The target here is a four helix bundle protein from Chloroflexota, or possibly one domain of it. Its helices mix charged side chains with nonpolar ones, which poses a chemical problem: a binder has to cover greasy surface without stranding a charge away from water or a partner.

Target sequence: MSDKFVKFEDWEKTVPDFIKKDSLWESLYYRVALYLYDLVWDDCEILQKDFRAKNNVGQVVRSSGGISANMEEAAGRGIGTPDYVRILKISLDEIRETRGWYYRSRHALPSELLEHRFKVIDRLKALVVNTLNSHKGNLGKKK

Starting design, an 82-residue minibinder: MKSFQDILFILEESPDPKTVDKVGKGMKPADLFKKLTSDEAKKEFREELVKNEGVSEKSADKMFKNGVKELKKILKEAKKKQ

Modelled complex:
């Protein structure tokens, strides 16, 4: 029961070195985004078994995958640039949407699991929001 | 050793005494707090955020200060659960 959930620290150990070589891996929000996607993947096994919830599988897989995918695209534009900020905001939109799909899925997920997933999602949201806020006032003035 | 941000995330995920002991590698919580909030740790955090997230040094220092407040809260709550 108490160790039912894969913890971030243990999940991180399972990630292959060829993923960790990318400089983007050094950003906590990217690692958390990938962690969340793997949690979503596991949770979809539960959702697919409930007739009413299985339609949410495609939606939450897409939205949660979009989080890290947009972080990758944002980094490709050059960290700290206006394009980086713009595309990272798209990741924030996907975080918000993923949160919505977990709320809509609440009837099909155990309460302890759901509580943990909201924690992870809200922590990821805070990481991205803090990063975006650090850029808004200064980025446009300096470059 | 894990970065300040990583440790804070892990502890916020699971703020229980077992997790505190695990991330601290057996250190007493007070010693862990001192290590994580040292001048060296602050400089490493600043460099990491500037390099990896493109934030200013001033913003990184503010984020560190806020993280220290949160870490203190977590460690205090974990002590109550022992």
């Amino acid at each position: 029961m108490s160790d039912k959930f894969v913890k971030f620290e243990d999940w991180e150990k399972t990630v292959p070195d060829f993923i960790k070589k990318d400089s983007l891996w050094e950003s906590l929000y990217y690692r958390v985004a990938l962690y969340l996607y793997d949690l979503v993947w596991d949770d979809c096994e539960i959702l697919q078994k409930d007739f009413r919830a299985k339609n949410n599988v495609g939606q939450v897989v897409r939205s949660s995958g979009g989080i890290s995918a947009n972080m990758e695209e944002a980094a490709g534009r050059g960290i700290g640039t206006p394009d980086y900020v713009r595309i990272l905001k798209i990741s924030l939109d996907e975080i918000r949407e993923t949160r919505g799909w977990y709320y809509r899925s609440r009837h099909a997920l155990p309460s302890e699991l759901l509580e943990h997933r909201f924690k992870v999602i809200d922590r990821l949201k805070a990481l991205v929001v803090n990063t975006l806020n650090s850029h808004k006032g200064n980025l446009g003035k300096k470059k | 050793m894990k970065s300040f941000q990583d440790i804070l995330f892990i502890l916020e995920e699971s703020p229980d005494p077992k997790t505190v002991d695990k991330v601290g590698k057996g250190m007493k919580p007070a010693d862990l707090f001192k290590k994580l909030t040292s001048d060296e740790a602050k400089k490493e955090f600043r460099e990491e955020l500037v390099k990896n997230e493109g934030v200013s040094e001033k913003s990184a220092d503010k984020m560190f200060k806020n993280g220290v407040k949160e870490l203190k809260k977590i460690l205090k709550e974990a002590k109550k659960k022992q």

Every structure and outcome below is a computed prediction, and none is a laboratory measurement. Replacements are always in the binder, and each design is made from and compared with the template, the best design so far. The first template is the starting design, which has no reliable modelled position on the target.

Problem: What do K2S, in a loop, and N52Y and E53V, in helix 4, do together?

Solution: Design 1 is expected to be a weaker binder. Neither it nor the template docks convincingly, so contacts cannot say why.

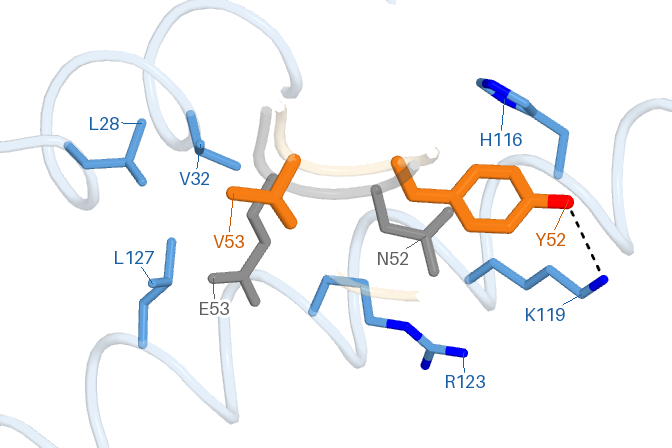
E53V and N52Y near target L28, V32 and R123, with old side chains gray, new ones orange and target residues blue. Only one of the repeated predictions is pictured each time, with dashes for its possible hydrogen bonds; some don't hold up in repeat predictions, and the text doesn't count them.

Problem: How about E12I and E13K in helix 1, with E48D in helix 4?

Solution: By the model, design 2 is less likely to bind. There is still no dependable interface to interpret.

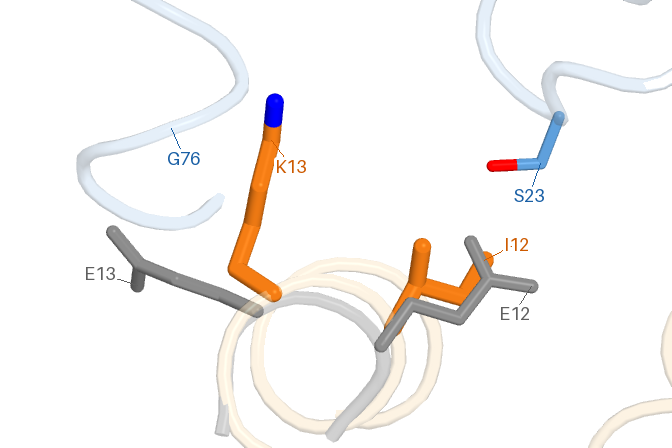
E13K and E12I, with target S23 and G76.

Problem: What does the charge reversal E12K do alone?

Solution: A weaker binder is expected. Design 3 also lacks a settled position, leaving the cause unclear.

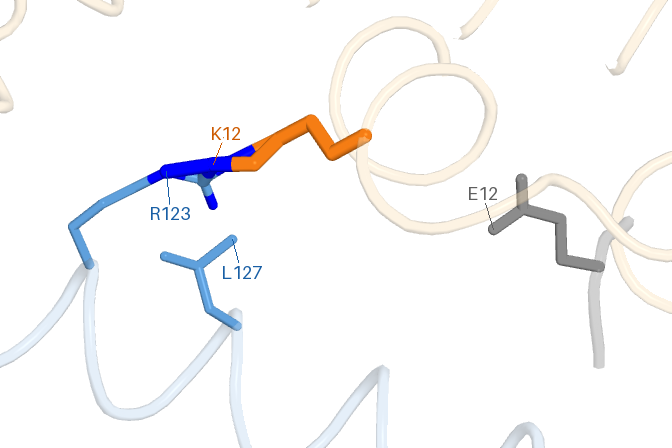
E12K, with target R123 and L127.

Problem: What happens with E13M in helix 1?

Solution: Design 4 is far more likely to bind, by the model, and becomes the template. A defined interface appears, in which M13 lies against target K119, V120 and R123 and makes a backbone hydrogen bond with K119. Methionine's flexible, uncharged chain probably suits the valine and the hydrocarbon stems of the two basic residues.

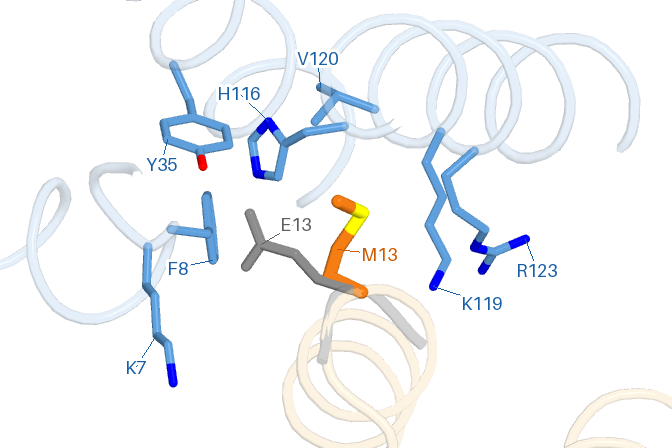
E13M, with target K119, V120 and R123.

Problem: How does E12K fare on this template?

Solution: Design 5 is expected to be a much weaker binder. Binder E12 rests against target R123, and with lysine the docking becomes uncertain. Repulsion may contribute in this setting, though that need not hold in every sequence.

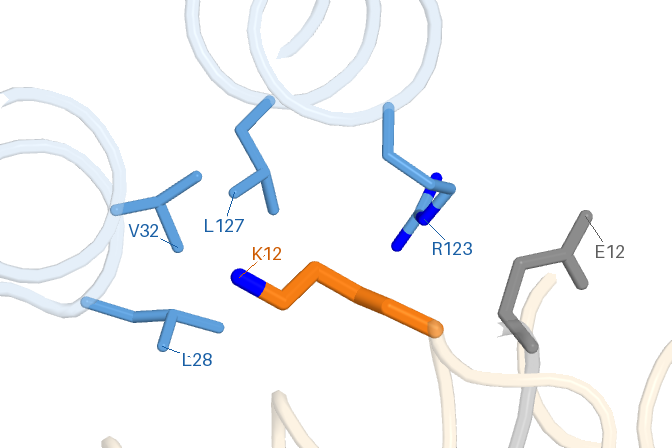
E12K, with target L28, V32, R123 and L127.

Problem: What about D6M, also in helix 1?

Solution: The model makes design 6 far less likely to bind. Binder D6 forms a salt bridge with target R31, despite lying near the like-charged target E12. Methionine cannot pair with arginine this way, which may be why the defined interface disappears.

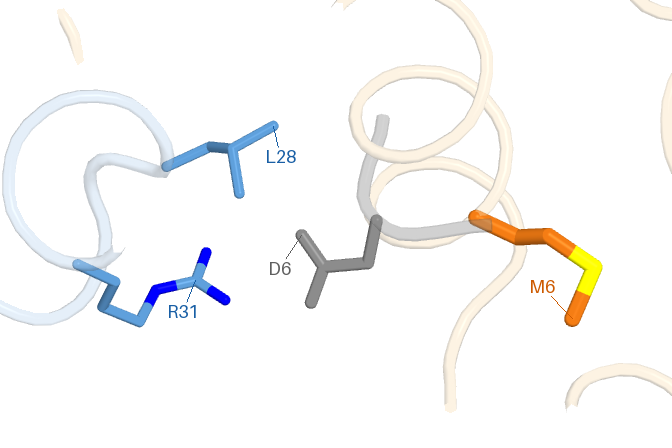
D6M, with target L28 and R31.

Problem: What comes of Q5F and F9Q in helix 1, plus V55H in a loop?

Solution: Expect a much weaker binder from design 7, which has no reliable placement. In the template, Q5 touches target L28, F9 sits among target F8, L28, V32 and R123, and V55 meets target S134 and H135. Losing the ring from that mostly nonpolar patch is a plausible cause, but the three replacements cannot be separated.

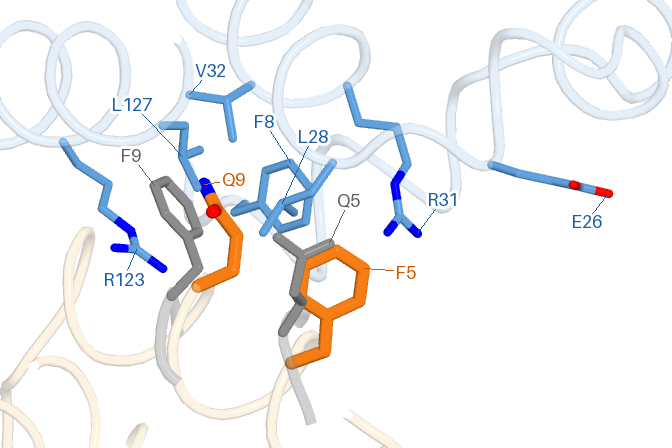
F9Q and Q5F, with target F8, L28, V32 and R123.

Problem: What does N52V do in helix 4?

Solution: Design 8 is less likely to bind, by the model. Valine touches target E26 and S27, but cannot supply asparagine's hydrogen bond to the E26 backbone. Binder K51 also loses its salt bridge to target E26, and binder E53 its packing on target T131, suggesting that this stretch loosens.

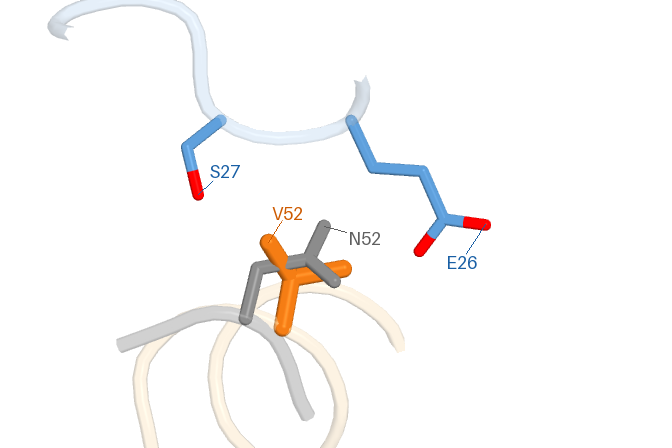
N52V, with target E26 and S27.

Problem: And K22R, in helix 2?

Solution: Design 9 is expected to be a stronger binder and is the new template. Lysine only grazes target E9 and D10, whereas arginine forms a salt bridge with E9 and leans on target K7. The charge is unchanged, so arginine's reach and broad tip probably make the difference.

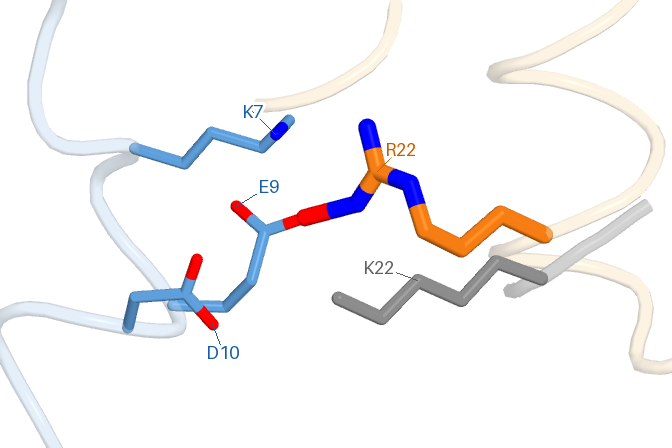
K22R, with target K7, E9 and D10.

Problem: What follows from G54W, in the loop after helix 4?

Solution: Binding is far less likely for design 10, by the model. Glycine sits lightly against target I79, G80 and H135. With tryptophan the binder docks differently, the ring just brushing target V129, perhaps because the original arrangement has no room for it.

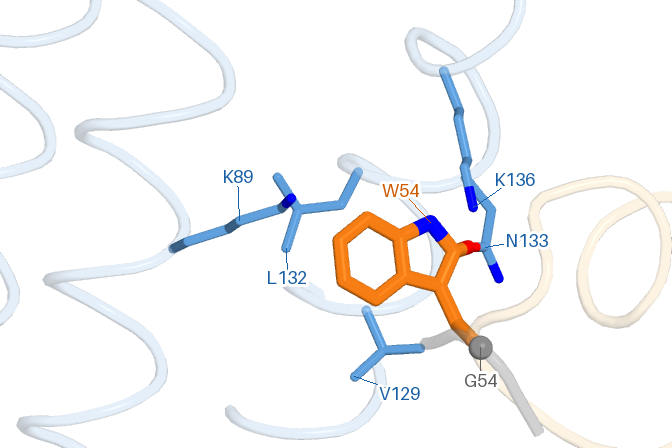
G54W, with target K89, V129 and L132.

Problem: How do Q5T, M13A and R22E combine?

Solution: Design 11 is expected to be a much weaker binder, and its position is uncertain. Alanine lacks methionine's reach toward target H116, K119 and V120, glutamate cannot keep the salt bridge to target E9, and threonine alters the side chain meeting target L28. Any of these could contribute.

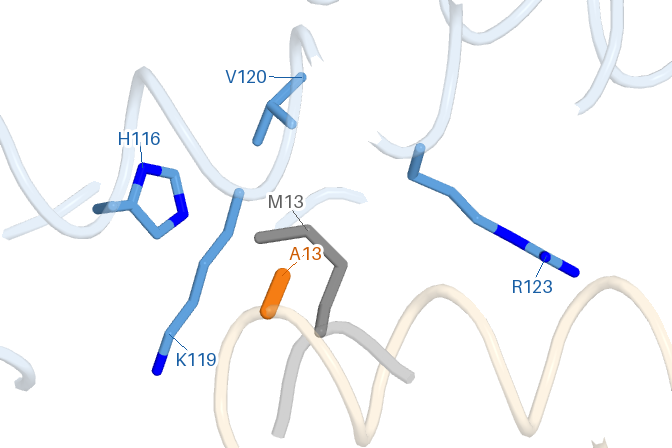
M13A, with target H116, K119, V120 and R123.

Problem: What do D6E, E12K and E48Y do as a set?

Solution: By the model, design 12 is more likely to bind, and all three carry into the template. Binder E6 keeps the salt bridge to target R31 and adds packing on target F8, while staying near target E12. Binder E48 has no steady contact, but Y48 rests on target S27 and hydrogen bonds to the target's L28 backbone. Binder F9 also gains target L127.

Binder K12 still packs on target R123, but trades a salt bridge for a like-charge encounter. Since E12K alone fares badly twice, it may simply be tolerated here.

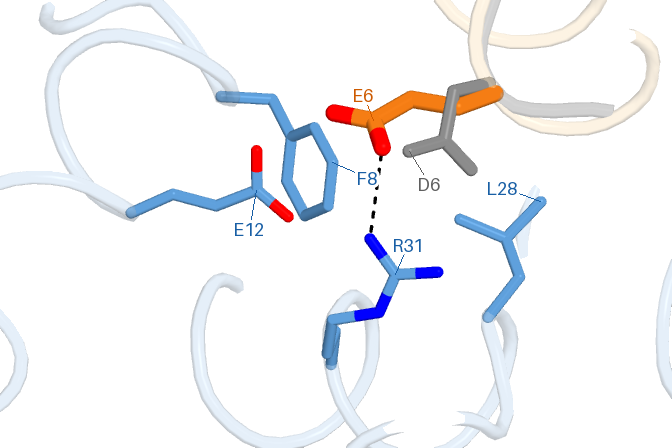
D6E, with target F8, E12, L28 and R31.

Problem: What if E6D restores the aspartate?

Solution: A much weaker binder is expected, and design 13 has no dependable docking. Glutamate's extra carbon probably helps it reach both F8 and R31 on the target. Aspartate serves in earlier templates, so this need seems to depend on the accompanying K12 or Y48.

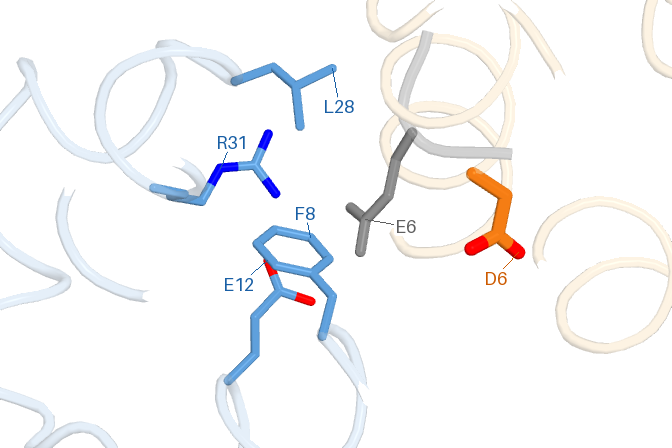
E6D, with target F8, E12, L28 and R31.

Problem: What is the effect of Q5M, Y48F and N52E?

Solution: The model rates design 14 far less likely to bind, and cannot place it reliably. Phenylalanine lacks the hydroxyl that Y48 can offer the target's L28 backbone, E52 would put an acid beside target E26, and M5 changes the contact with target L28. Their shares are unknown.

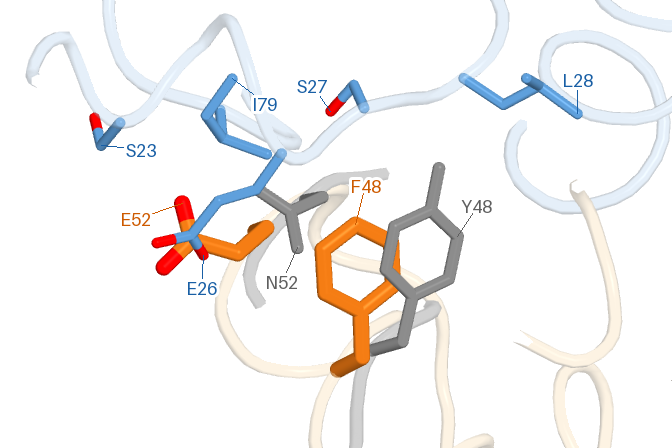
N52E and Y48F, with target E26, S27 and L28.

Problem: What about P15I in a loop, E53A in helix 4 and M63I in helix 5?

Solution: Design 15 is expected to be a much weaker binder, with no settled interface. In the template, P15 hardly meets target K119, and M63 touches target N130. Binder E53 packs on target Y29 and T131, hydrogen bonds to T131 and makes a backbone hydrogen bond with target H135. That makes E53A a suspect, though it is not tested alone.

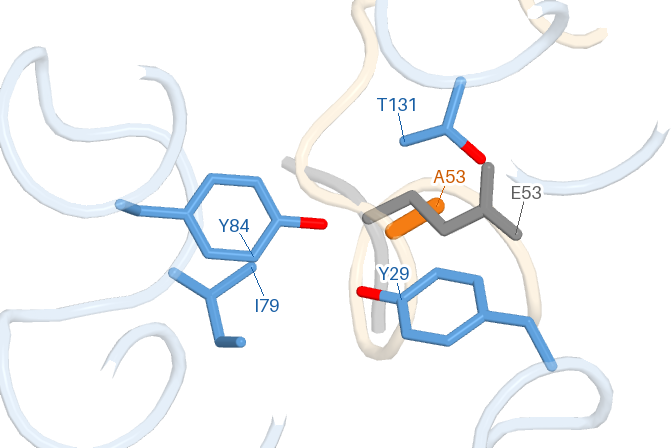
E53A, with target Y29, I79, Y84 and T131.

Problem: How does M13W turn out?

Solution: Design 16 is far less likely to bind, by the model. The defined fit against target K119, V120 and R123 is lost. A broad, rigid ring probably cannot settle where methionine does.

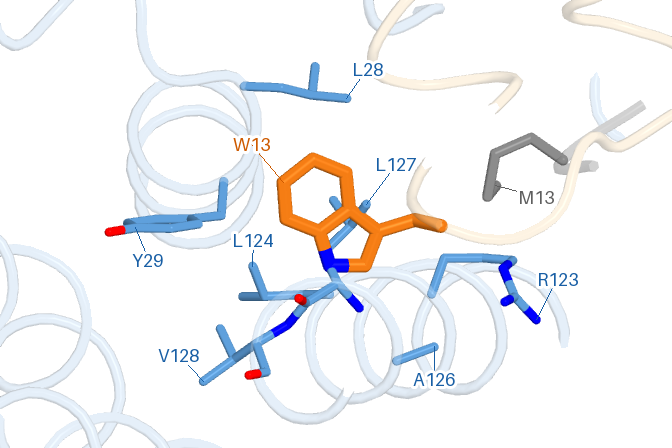
M13W, with target L28, Y29, R123 and L127.

Problem: And F9V?

Solution: The expectation for design 17 is a much weaker binder, again without reliable docking. Binder F9 spans target F8, V32, R123 and L127. Valine is nonpolar too, but probably too small to bridge them.

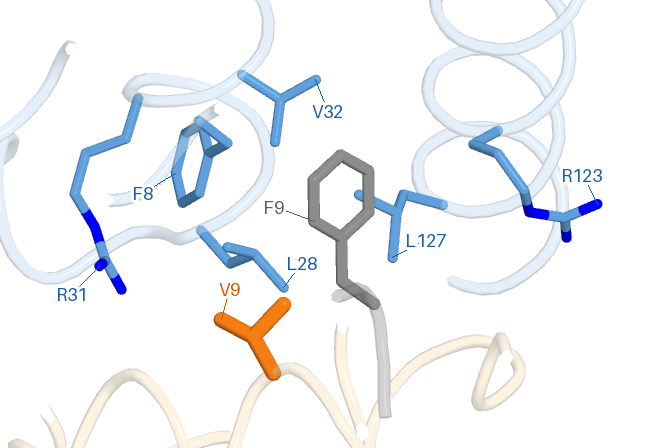
F9V, with target F8, V32, R123 and L127.

Problem: What do K12L, M13E and Y48F do together?

Solution: By the model, design 18 is far less likely to bind. Binder L12 still touches target R123, but E13 turns to target K7, Y35 and H116, hydrogen bonding to the last two and to the target's F8 backbone. Binder F48 meets target E26, without tyrosine's hydrogen bond.

Elsewhere, binder F9 trades target L127 for Y35 and V120, and binder S14 hydrogen bonds to target K7, while binder R22 loses K7 and binder K51 its salt bridge. The new hydrogen bonds apparently do not make up for the rearrangement.

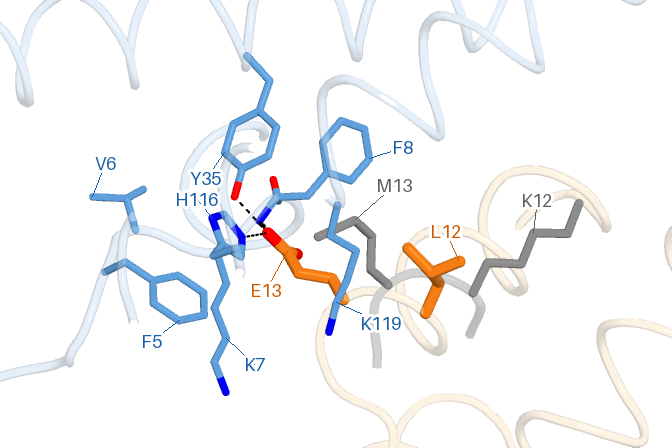
M13E and K12L, with target K7, F8, Y35 and H116.

The best overall is design 12, carrying D6E, E12K, E13M, K22R and E48Y. It has a confidently modelled interface and is expected to be a much stronger binder than the start.

Final design: MKSFQEILFILKMSPDPKTVDRVGKGMKPADLFKKLTSDEAKKEFREYLVKNEGVSEKSADKMFKNGVKELKKILKEAKKKQ

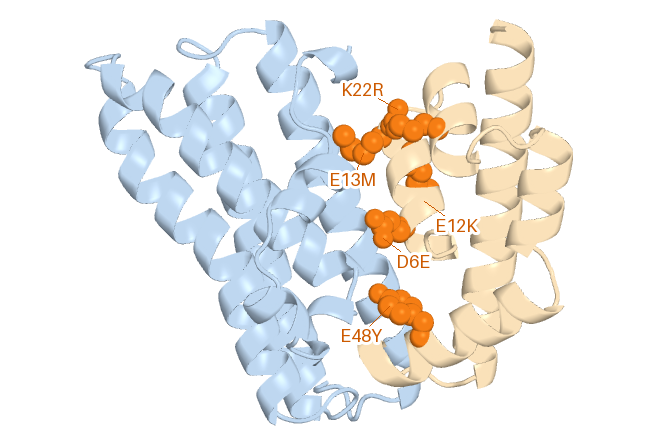
The final complex, with the target pale blue, the binder pale orange and side chains that differ from the start as orange spheres.

The predictions favor a binder whose helix 1 supplies a large aromatic residue at position 9, for target F8, V32, R123 and L127, and a flexible methionine at 13, for target K119, V120 and R123. Around these, they favor glutamate at binder position 6 for target R31 and arginine at 22 for target E9. In helix 4, the favored design presents Y48 to the target's L28 backbone, K51 and N52 to target E26, and E53 to target T131, although of these only position 52 is tested alone.

The predictions argue against shrinking binder position 9, putting tryptophan at 13 or 54, shortening or neutralizing the acid at 6, and placing valine at 52. Lysine at binder position 12 is favored only in company, so it should not be copied by itself.